Q: The target is a DUF4440 domain-containing protein from Betaproteobacteria, with this sequence: MKRLALCLLMLVALPVQADDVDAFLGRFRSALMARDAAAIADLTQLPFLYEGRRLDRATFIRAVPVLFDARLSRCLAQARPLTEGQDRLLHCAPYTFYLRTGADRRWRLAEFNADGEDLP

The starting design is a 93-residue minibinder: SRRRVRAALAIIALLKDQVKMAFLSLVAKRQAAEETGESERTEEEWEELAQFFRELMEALDEELRRIEEEGEVDEEALEELARLTERFRRLTQ

Here is the predicted structure of the unmutated complex.
């Protein structure tokens, strides 16, 4: 009798393969609100691509408080992701942040662009 | 006027973004120098640029607060902030 209950619990434990962008955004936004640079780095594709440069983890962590100020963090908390091919984009003028899955199928912050074309 | 205030707020937002982008470029260059062991700058020079960044961002934020709270635009202050921003950008290249 007790073995049947264990079998049902094992069926519930089937692996979930896909990470979704809304789950990523929840974690990312929580890290932003906590100002937790290490948590943000864990959600970022490293080395981080920035205008032809490759930032390692330590360097990216140094950049986090500079890049994600209060204004940008509020915008990122509210921005709706837009689909572009396999990417999801967050537009927070003048920045565009690119979200992308890696080989592990996890969403990460992959790069950003600060080209200013969305200025009013 | 409201028109001048909106324009001034947009200018400050642009200057802040330019200063941040210049600082991110500086941070990337410091990483490259650490990786190669060949730095253009001493540790003191790196710290001076970091201090310049902090002071310039503070000045931009203070002017933003003044404009939002007082509704006044000090065009000479905006011009000085723009000159400091350009100087910072040149120094970080």
């Amino acid at each position: 009798m007790k073995r049947l209950a264990l079998c049902l619990l094992m069926l519930v434990a089937l692996p979930v393969q896909a990470d979704d962008v809304d789950a990523f955004l929840g974690r990312f936004r929580s890290a932003l609100m906590a100002r937790d640079a290490a948590a943000i780095a864990d959600l970022t594709q490293l080395p981080f691509l920035y205008e032809g440069r490759r930032l390692d983890r330590a360097t990216f962590i140094r950049a986090v408080p500079v890049l994600f100020d209060a204004r940008l963090s509020r915008c990122l908390a509210q921005a709706r992701p837009l689909t572009e091919g396999q990417d999801r984009l967050l537009h927070c003028a003048p920045y565009t942040f690119y979200l992308r899955t890696g080989a592990d199928r996890r969403w990460r912050l992959a790069e950003f662009n600060a080209d200013g074309e969305d200025l009013p | 006027s409201r028109r001048r205030v909106r324009a001034a707020l947009a200018i400050i937002a642009l200057l802040k973004d330019q200063v941040k982008m210049a600082f991110l470029s500086l941070v990337a260059k410091r990483q490259a120098a650490e990786e190669t062991g060949e730095s253009e700058r001493t540790e003191e020079e790196w710290e001076e640029l970091a201090q310049f960044f902090r002071e310039l961002m503070e000045a931009l934020d203070e002017e933003l607060r003044r404009i939002e709270e007082e509704g006044e635009v000090d065009e000479e202050a905006l011009e000085e902030l723009a000159r400091l921003t350009e100087r910072f950008r040149r120094l970080t290249q």

A: All the structures and outcomes discussed here are computed, not measured in an experiment.

Q: True or false: the binder's Leu24→Trp + Gln31→Asn variant is predicted to bind less tightly than the starting design.

A: True, it is predicted to bind less tightly. Both positions are on binder helix 1. Leu24 rests against target Tyr50 and Ala63, while Gln31 hydrogen-bonds to target Thr59 and the backbone of Arg54 and Asp56. The variant cannot be placed reliably. Tryptophan may be too bulky, or asparagine too short for those bonds, but the effects cannot be separated. The start remains the current lead.

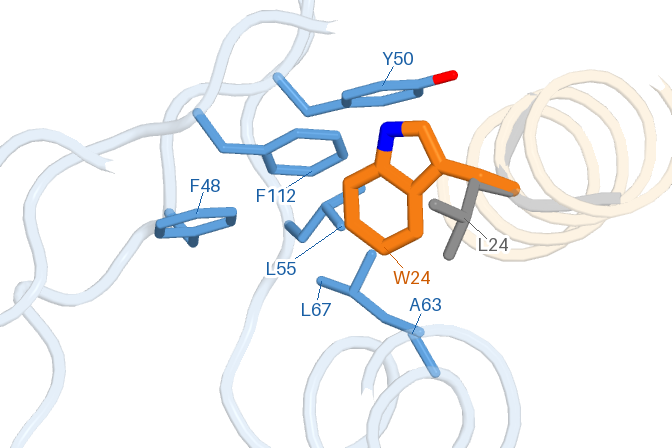
Leu24→Trp is overlaid on the earlier pose, with the old side chain gray, the new one orange, and target residues including Tyr50 and Ala63 blue. Only one of the repeated predictions is pictured each time, with dashes for its possible hydrogen bonds; a bond that most other predictions lack is treated as absent in the text.

Q: How does Ala28→Asp look for binding?

A: Poor; predicted binding deteriorates, so alanine stays. Ala28, on helix 1, sits against target Arg53. Aspartate might seem a natural partner for arginine, but no dependable bound arrangement emerges. This spot may lack room for a larger, charged group.

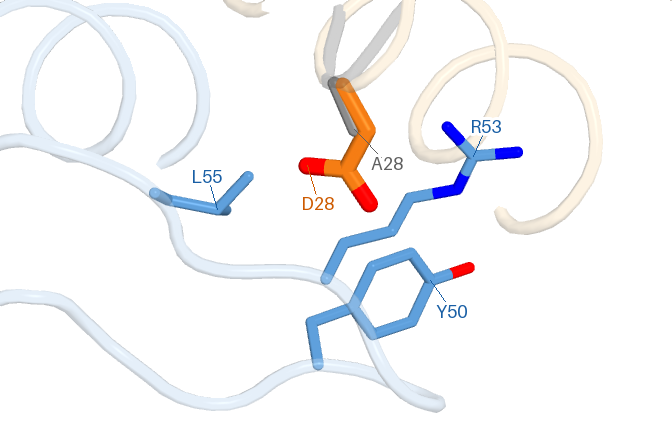
Ala28→Asp is overlaid on the earlier pose beside target Tyr50, Arg53 and Leu55.

Q: Gain, loss or no change from Met21→Leu?

A: A large predicted gain, and this becomes the current lead. From helix 1, Met21 contacts target Tyr50, Tyr95, Phe112 and Ala114, with a backbone hydrogen bond to Tyr50. Leucine keeps the packing against Tyr50, Phe112 and Ala114 and adds no partner, so contacts alone do not explain the gain. Being less flexible, it may settle onto this hydrophobic patch at a lower cost.

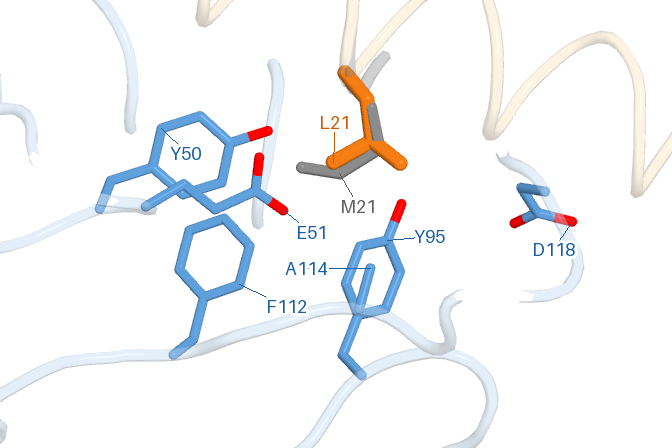
Met21→Leu is shown with target Tyr50, Tyr95, Phe112 and Ala114.

Q: If the current lead acquires Leu21→Arg, which direction would binding move?

A: Sharply downward, the prediction says, so leucine stays. The model no longer settles on a placement for the binder. In this sequence, giving up leucine's packing against target Tyr50, Phe112 and Ala114 for a long, charged side chain apparently goes uncompensated.

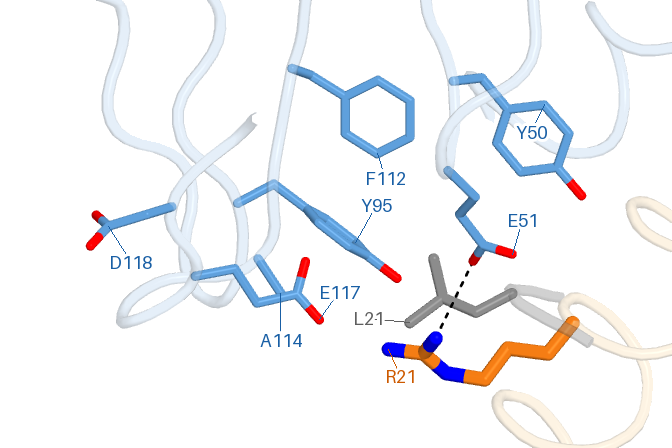
Leu21→Arg is shown with target Tyr50, Glu51, Phe112 and Ala114.

Q: True or false: Lys29→Asp + Gln31→Tyr is expected to bind less tightly than the current lead.

A: True, by a wide predicted margin, and neither is kept. Lys29, on helix 1, lies near target Arg53, so reversing its charge could in principle relieve repulsion. Tyrosine, however, probably cannot reproduce the hydrogen bonds that Gln31 makes to the target backbone. The variant's pose is uncertain, and either substitution could be responsible.

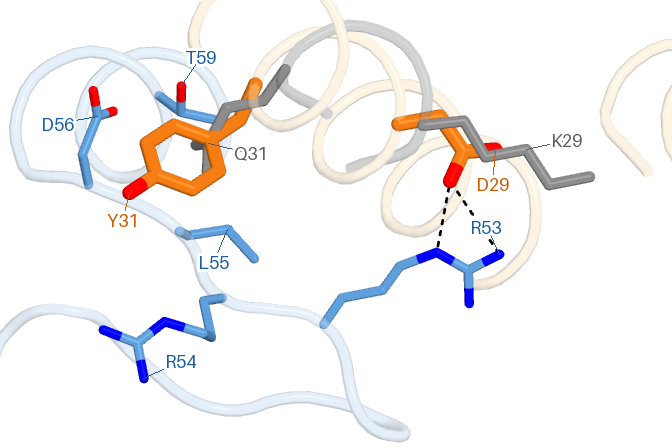
Lys29→Asp + Gln31→Tyr is shown with target Arg53, Arg54, Asp56 and Thr59.

Q: How does Gln18→Phe look?

A: Unremarkable, with modelled binding about the same. Gln18, on helix 1, only grazes target Asp118, and phenylalanine finds no lasting contact. Extra hydrophobic surface presumably does little without a partner to cover it. Gln18 stays.

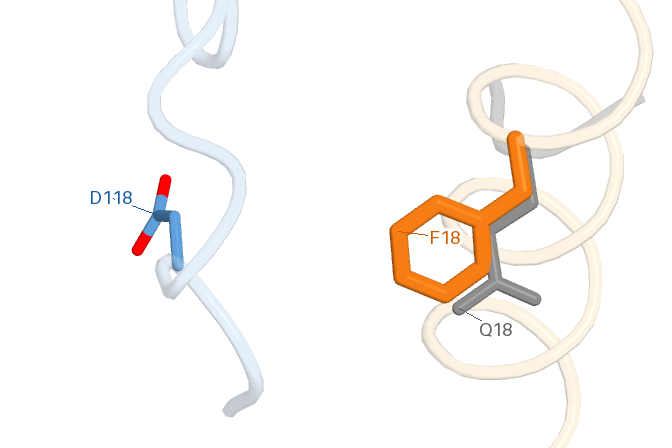
Gln18→Phe is shown with target Asp118.

Q: Gain, loss or no change from Leu14→Tyr + Lys20→Ala?

A: A large computed loss, so both are dropped. On helix 1, Leu14 hardly reaches target Asp118, whereas Lys20 forms a salt bridge with target Asp69, hydrogen-bonds to Tyr95 and leans on Val66. The variant has no trustworthy pose. Alanine lacks lysine's charge and reach, making it the likelier cause, though this round does not isolate it.

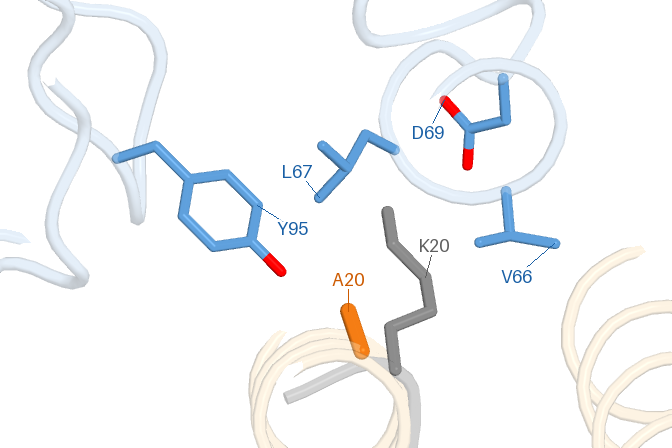
Lys20→Ala is shown with target Val66, Leu67, Asp69 and Tyr95.

Q: Suppose the current lead takes on Val27→Leu. Which way would binding move?

A: Upward, according to the prediction, and this variant becomes the current lead. Val27, on helix 1, touches target Thr59, while leucine lies against Arg62 and Ala63 further along the same target helix. Its extra length probably lets it cover the alanine and the nonpolar stem of the arginine.

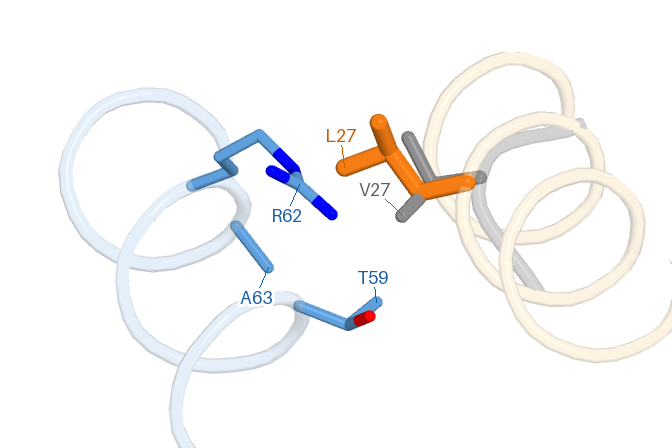
Val27→Leu is shown with target Thr59, Arg62 and Ala63.

Q: True or false: Arg89→Lys weakens predicted binding.

A: False; computed binding is roughly equal. Position 89 is on binder helix 3, where neither side chain keeps in contact with the target, and the positive charge is preserved. Arg89 is retained.

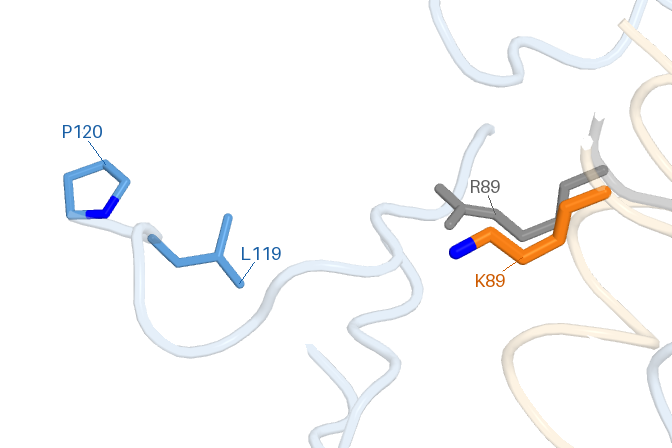
Arg89→Lys is shown with target Leu119 and Pro120.

Q: How does Lys20→Met look for binding?

A: Very poor; predicted binding falls steeply, and lysine stays. In the current lead, Lys20 lies against target Val66 and Leu67 and pairs with Asp69, despite the nearby positive charge of target Arg71. Methionine offers a similarly long chain without the charge, and the binder's placement becomes uncertain. This suggests that packing cannot stand in for the salt bridge.

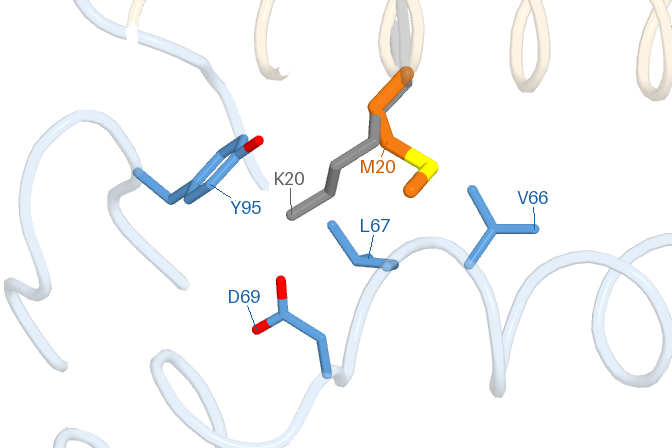
Lys20→Met is overlaid on the earlier pose beside target Val66, Leu67 and Asp69.

Q: Gain, loss or no change from Lys20→Met + Gln31→Arg?

A: A large predicted loss, leaving the current lead as it is. The charge that pairs with target Asp69 is gone, and so is the amide that bonds to the target backbone at Arg54 and Asp56. No reliable complex emerges. Since Lys20→Met is very damaging alone, this round says little about arginine at position 31, except that it offers no rescue.

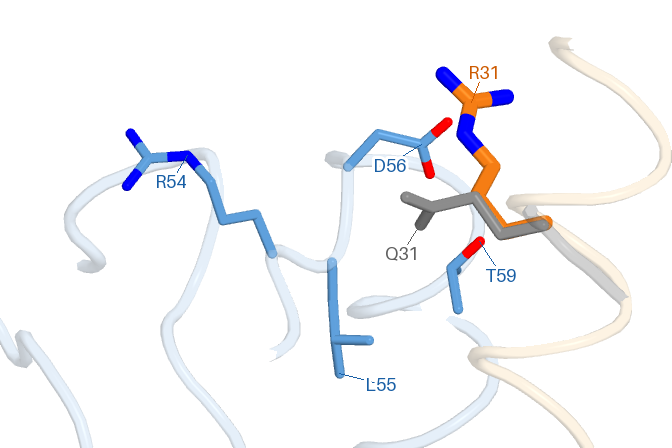
Gln31→Arg is overlaid on the earlier pose beside target Arg54, Leu55, Asp56 and Thr59.

Q: If the current lead acquires Ser25→Phe, where would binding go?

A: Probably nowhere; the prediction stays flat, and serine is kept. Ser25, on helix 1, just brushes target Tyr50 and Glu51. Phenylalanine rests on target Arg53, and binder Leu24 picks up contacts with target Val66 and Leu67. Why the added packing brings no clear benefit is not evident.

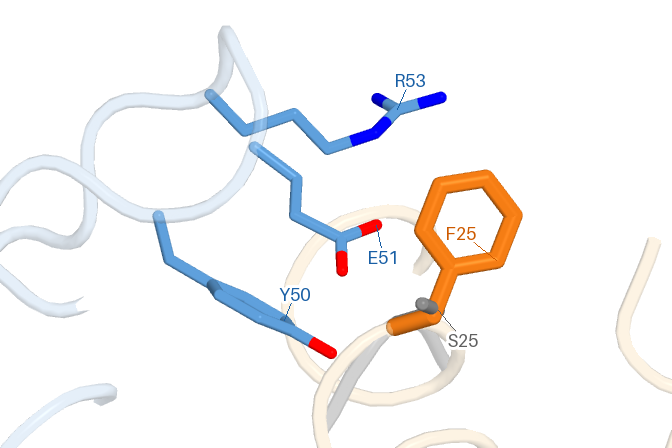
Ser25→Phe is shown with target Tyr50, Glu51 and Arg53.

Q: True or false: Leu21→Ile + Ala28→Gly is modelled to bind less tightly than the current lead.

A: True, far less tightly in the model, so neither carries forward. In the current lead, Leu21 contacts target Tyr50, Tyr95, Phe112 and Ala114, with a backbone hydrogen bond to Tyr50. Isoleucine merely skims Tyr50 and Glu51, and Gly28 loses alanine's packing against target Arg53. Binder Lys20 also leaves target Val66, and a new salt bridge from binder Lys16 to target Asp69 does not make up the difference. Isoleucine's branching near the backbone may fit badly, and glycine may loosen the helix, but their shares are unknown.

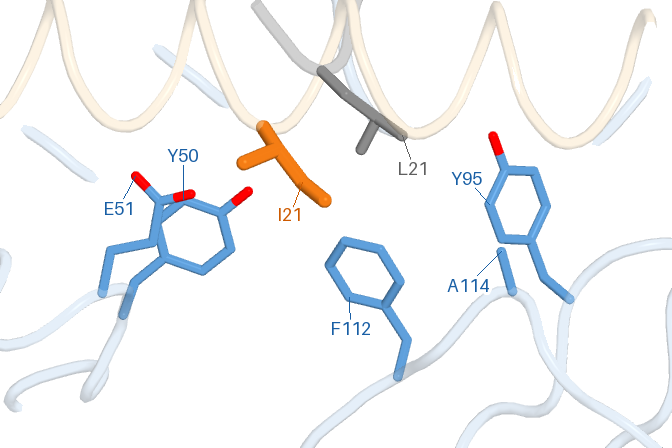
Leu21→Ile is shown with target Tyr50, Glu51, Tyr95 and Phe112.

Q: How does Glu86→Ile look?

A: Unremarkable, with predicted binding essentially unchanged. This helix 3 position makes no persistent contact with the target, whether charged or hydrophobic. Glu86 stays.

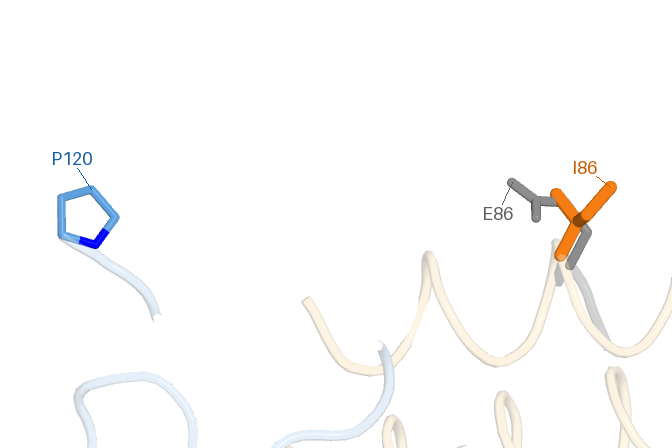
Glu86→Ile is shown with target Pro120.

Q: Gain, loss or no change from Leu27→Lys?

A: A large computed loss, so leucine remains. Leu27 covers target Arg62 and Ala63, whereas the lysine variant cannot be positioned with confidence. A plausible reason is that it trades a hydrophobic contact for a positive charge beside the positive Arg62.

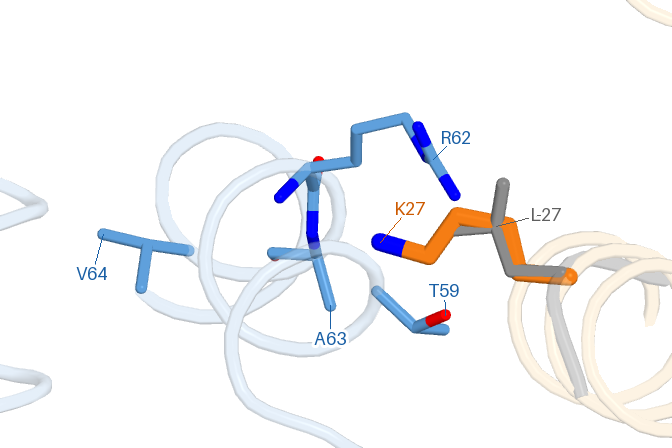
Leu27→Lys is overlaid on the earlier pose beside target Thr59, Arg62 and Ala63.

Q: Suppose the current lead acquires Leu27→Lys + Glu35→Asp. Which direction then?

A: Far downward, by prediction, and both are set aside. Binder Glu35, on helix 1, sits near the like charge of target Asp56, and aspartate shortens the side chain while staying negative. The pose is again unresolved. Replacing Leu27 against target Arg62 and Ala63 could account for the loss alone, so the effect of Asp35 is unclear.

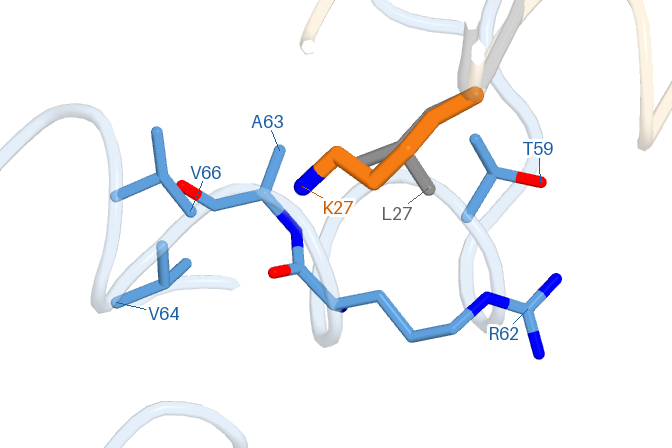
Leu27→Lys is overlaid on the earlier pose beside target Arg62, Ala63 and Val66.

Q: True or false: Leu21→Arg + Phe23→His is predicted to bind less tightly than the current lead.

A: False; it is predicted to bind more tightly, and it becomes the current lead. Arg21 gives up leucine's packing and only grazes target Tyr50, Glu51 and Ala114. His23, also on helix 1, rests on target Val66 as phenylalanine does. Binder Leu24 gains target Val66 and loses Phe112, while binder Lys16 and Arg30 approach the like charges of target Arg71 and Arg62, respectively.

These contacts do not explain the improvement. Leu21→Arg alone is a large predicted loss in the earlier round, but here both His23 and Leu27 accompany it. Its effect may depend on its neighbours, and neither new substitution can take sole credit.

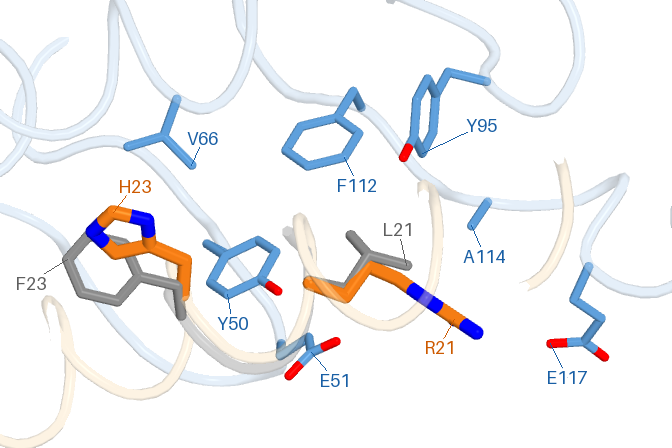
Leu21→Arg + Phe23→His is shown with target Tyr50, Glu51, Val66 and Ala114.

Q: Which design ranks highest overall?

A: That one, which is predicted to bind far better than the start and has a confidently modelled interface. It differs from the start by Met21→Arg + Phe23→His + Val27→Leu, giving this sequence: SRRRVRAALAIIALLKDQVKRAHLSLLAKRQAAEETGESERTEEEWEELAQFFRELMEALDEELRRIEEEGEVDEEALEELARLTERFRRLTQ

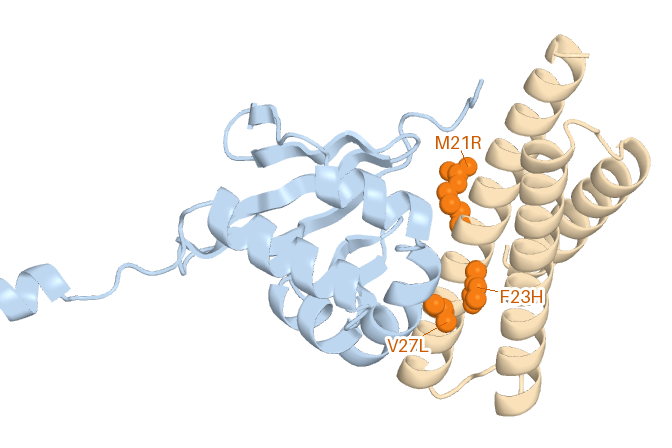
The whole final complex is shown with the target pale blue, the binder pale orange, and the side chains that differ from the start as orange spheres.

Q: What does this target want from a binder?

A: The predictions favor an interface carried by helix 1, with a nonpolar middle between polar anchors. At one end, binder Lys20 supplies a positive charge for target Asp69, and binder Asp17 hydrogen-bonds to target Tyr95. At the other, binder Gln31 bonds to target Thr59 and the backbone of Arg54 and Asp56. Every variant replacing that glutamine fares worse, though always with a second substitution present.

In the middle, they favor leucine at 27 against target Arg62 and Ala63, small alanine at 28 against target Arg53 and, less certainly, leucine at 24 against target Tyr50, Ala63 and Val66. Positions 21 and 23 are best judged together: leucine leads at 21 alongside Phe23, yet arginine appears in the top design with His23 and Leu27.

The predictions argue against removing the charge at binder position 20, or placing lysine at 27 or aspartate at 28. They show little to gain from phenylalanine at 18 or 25, or from the helix 3 substitutions outside the interface.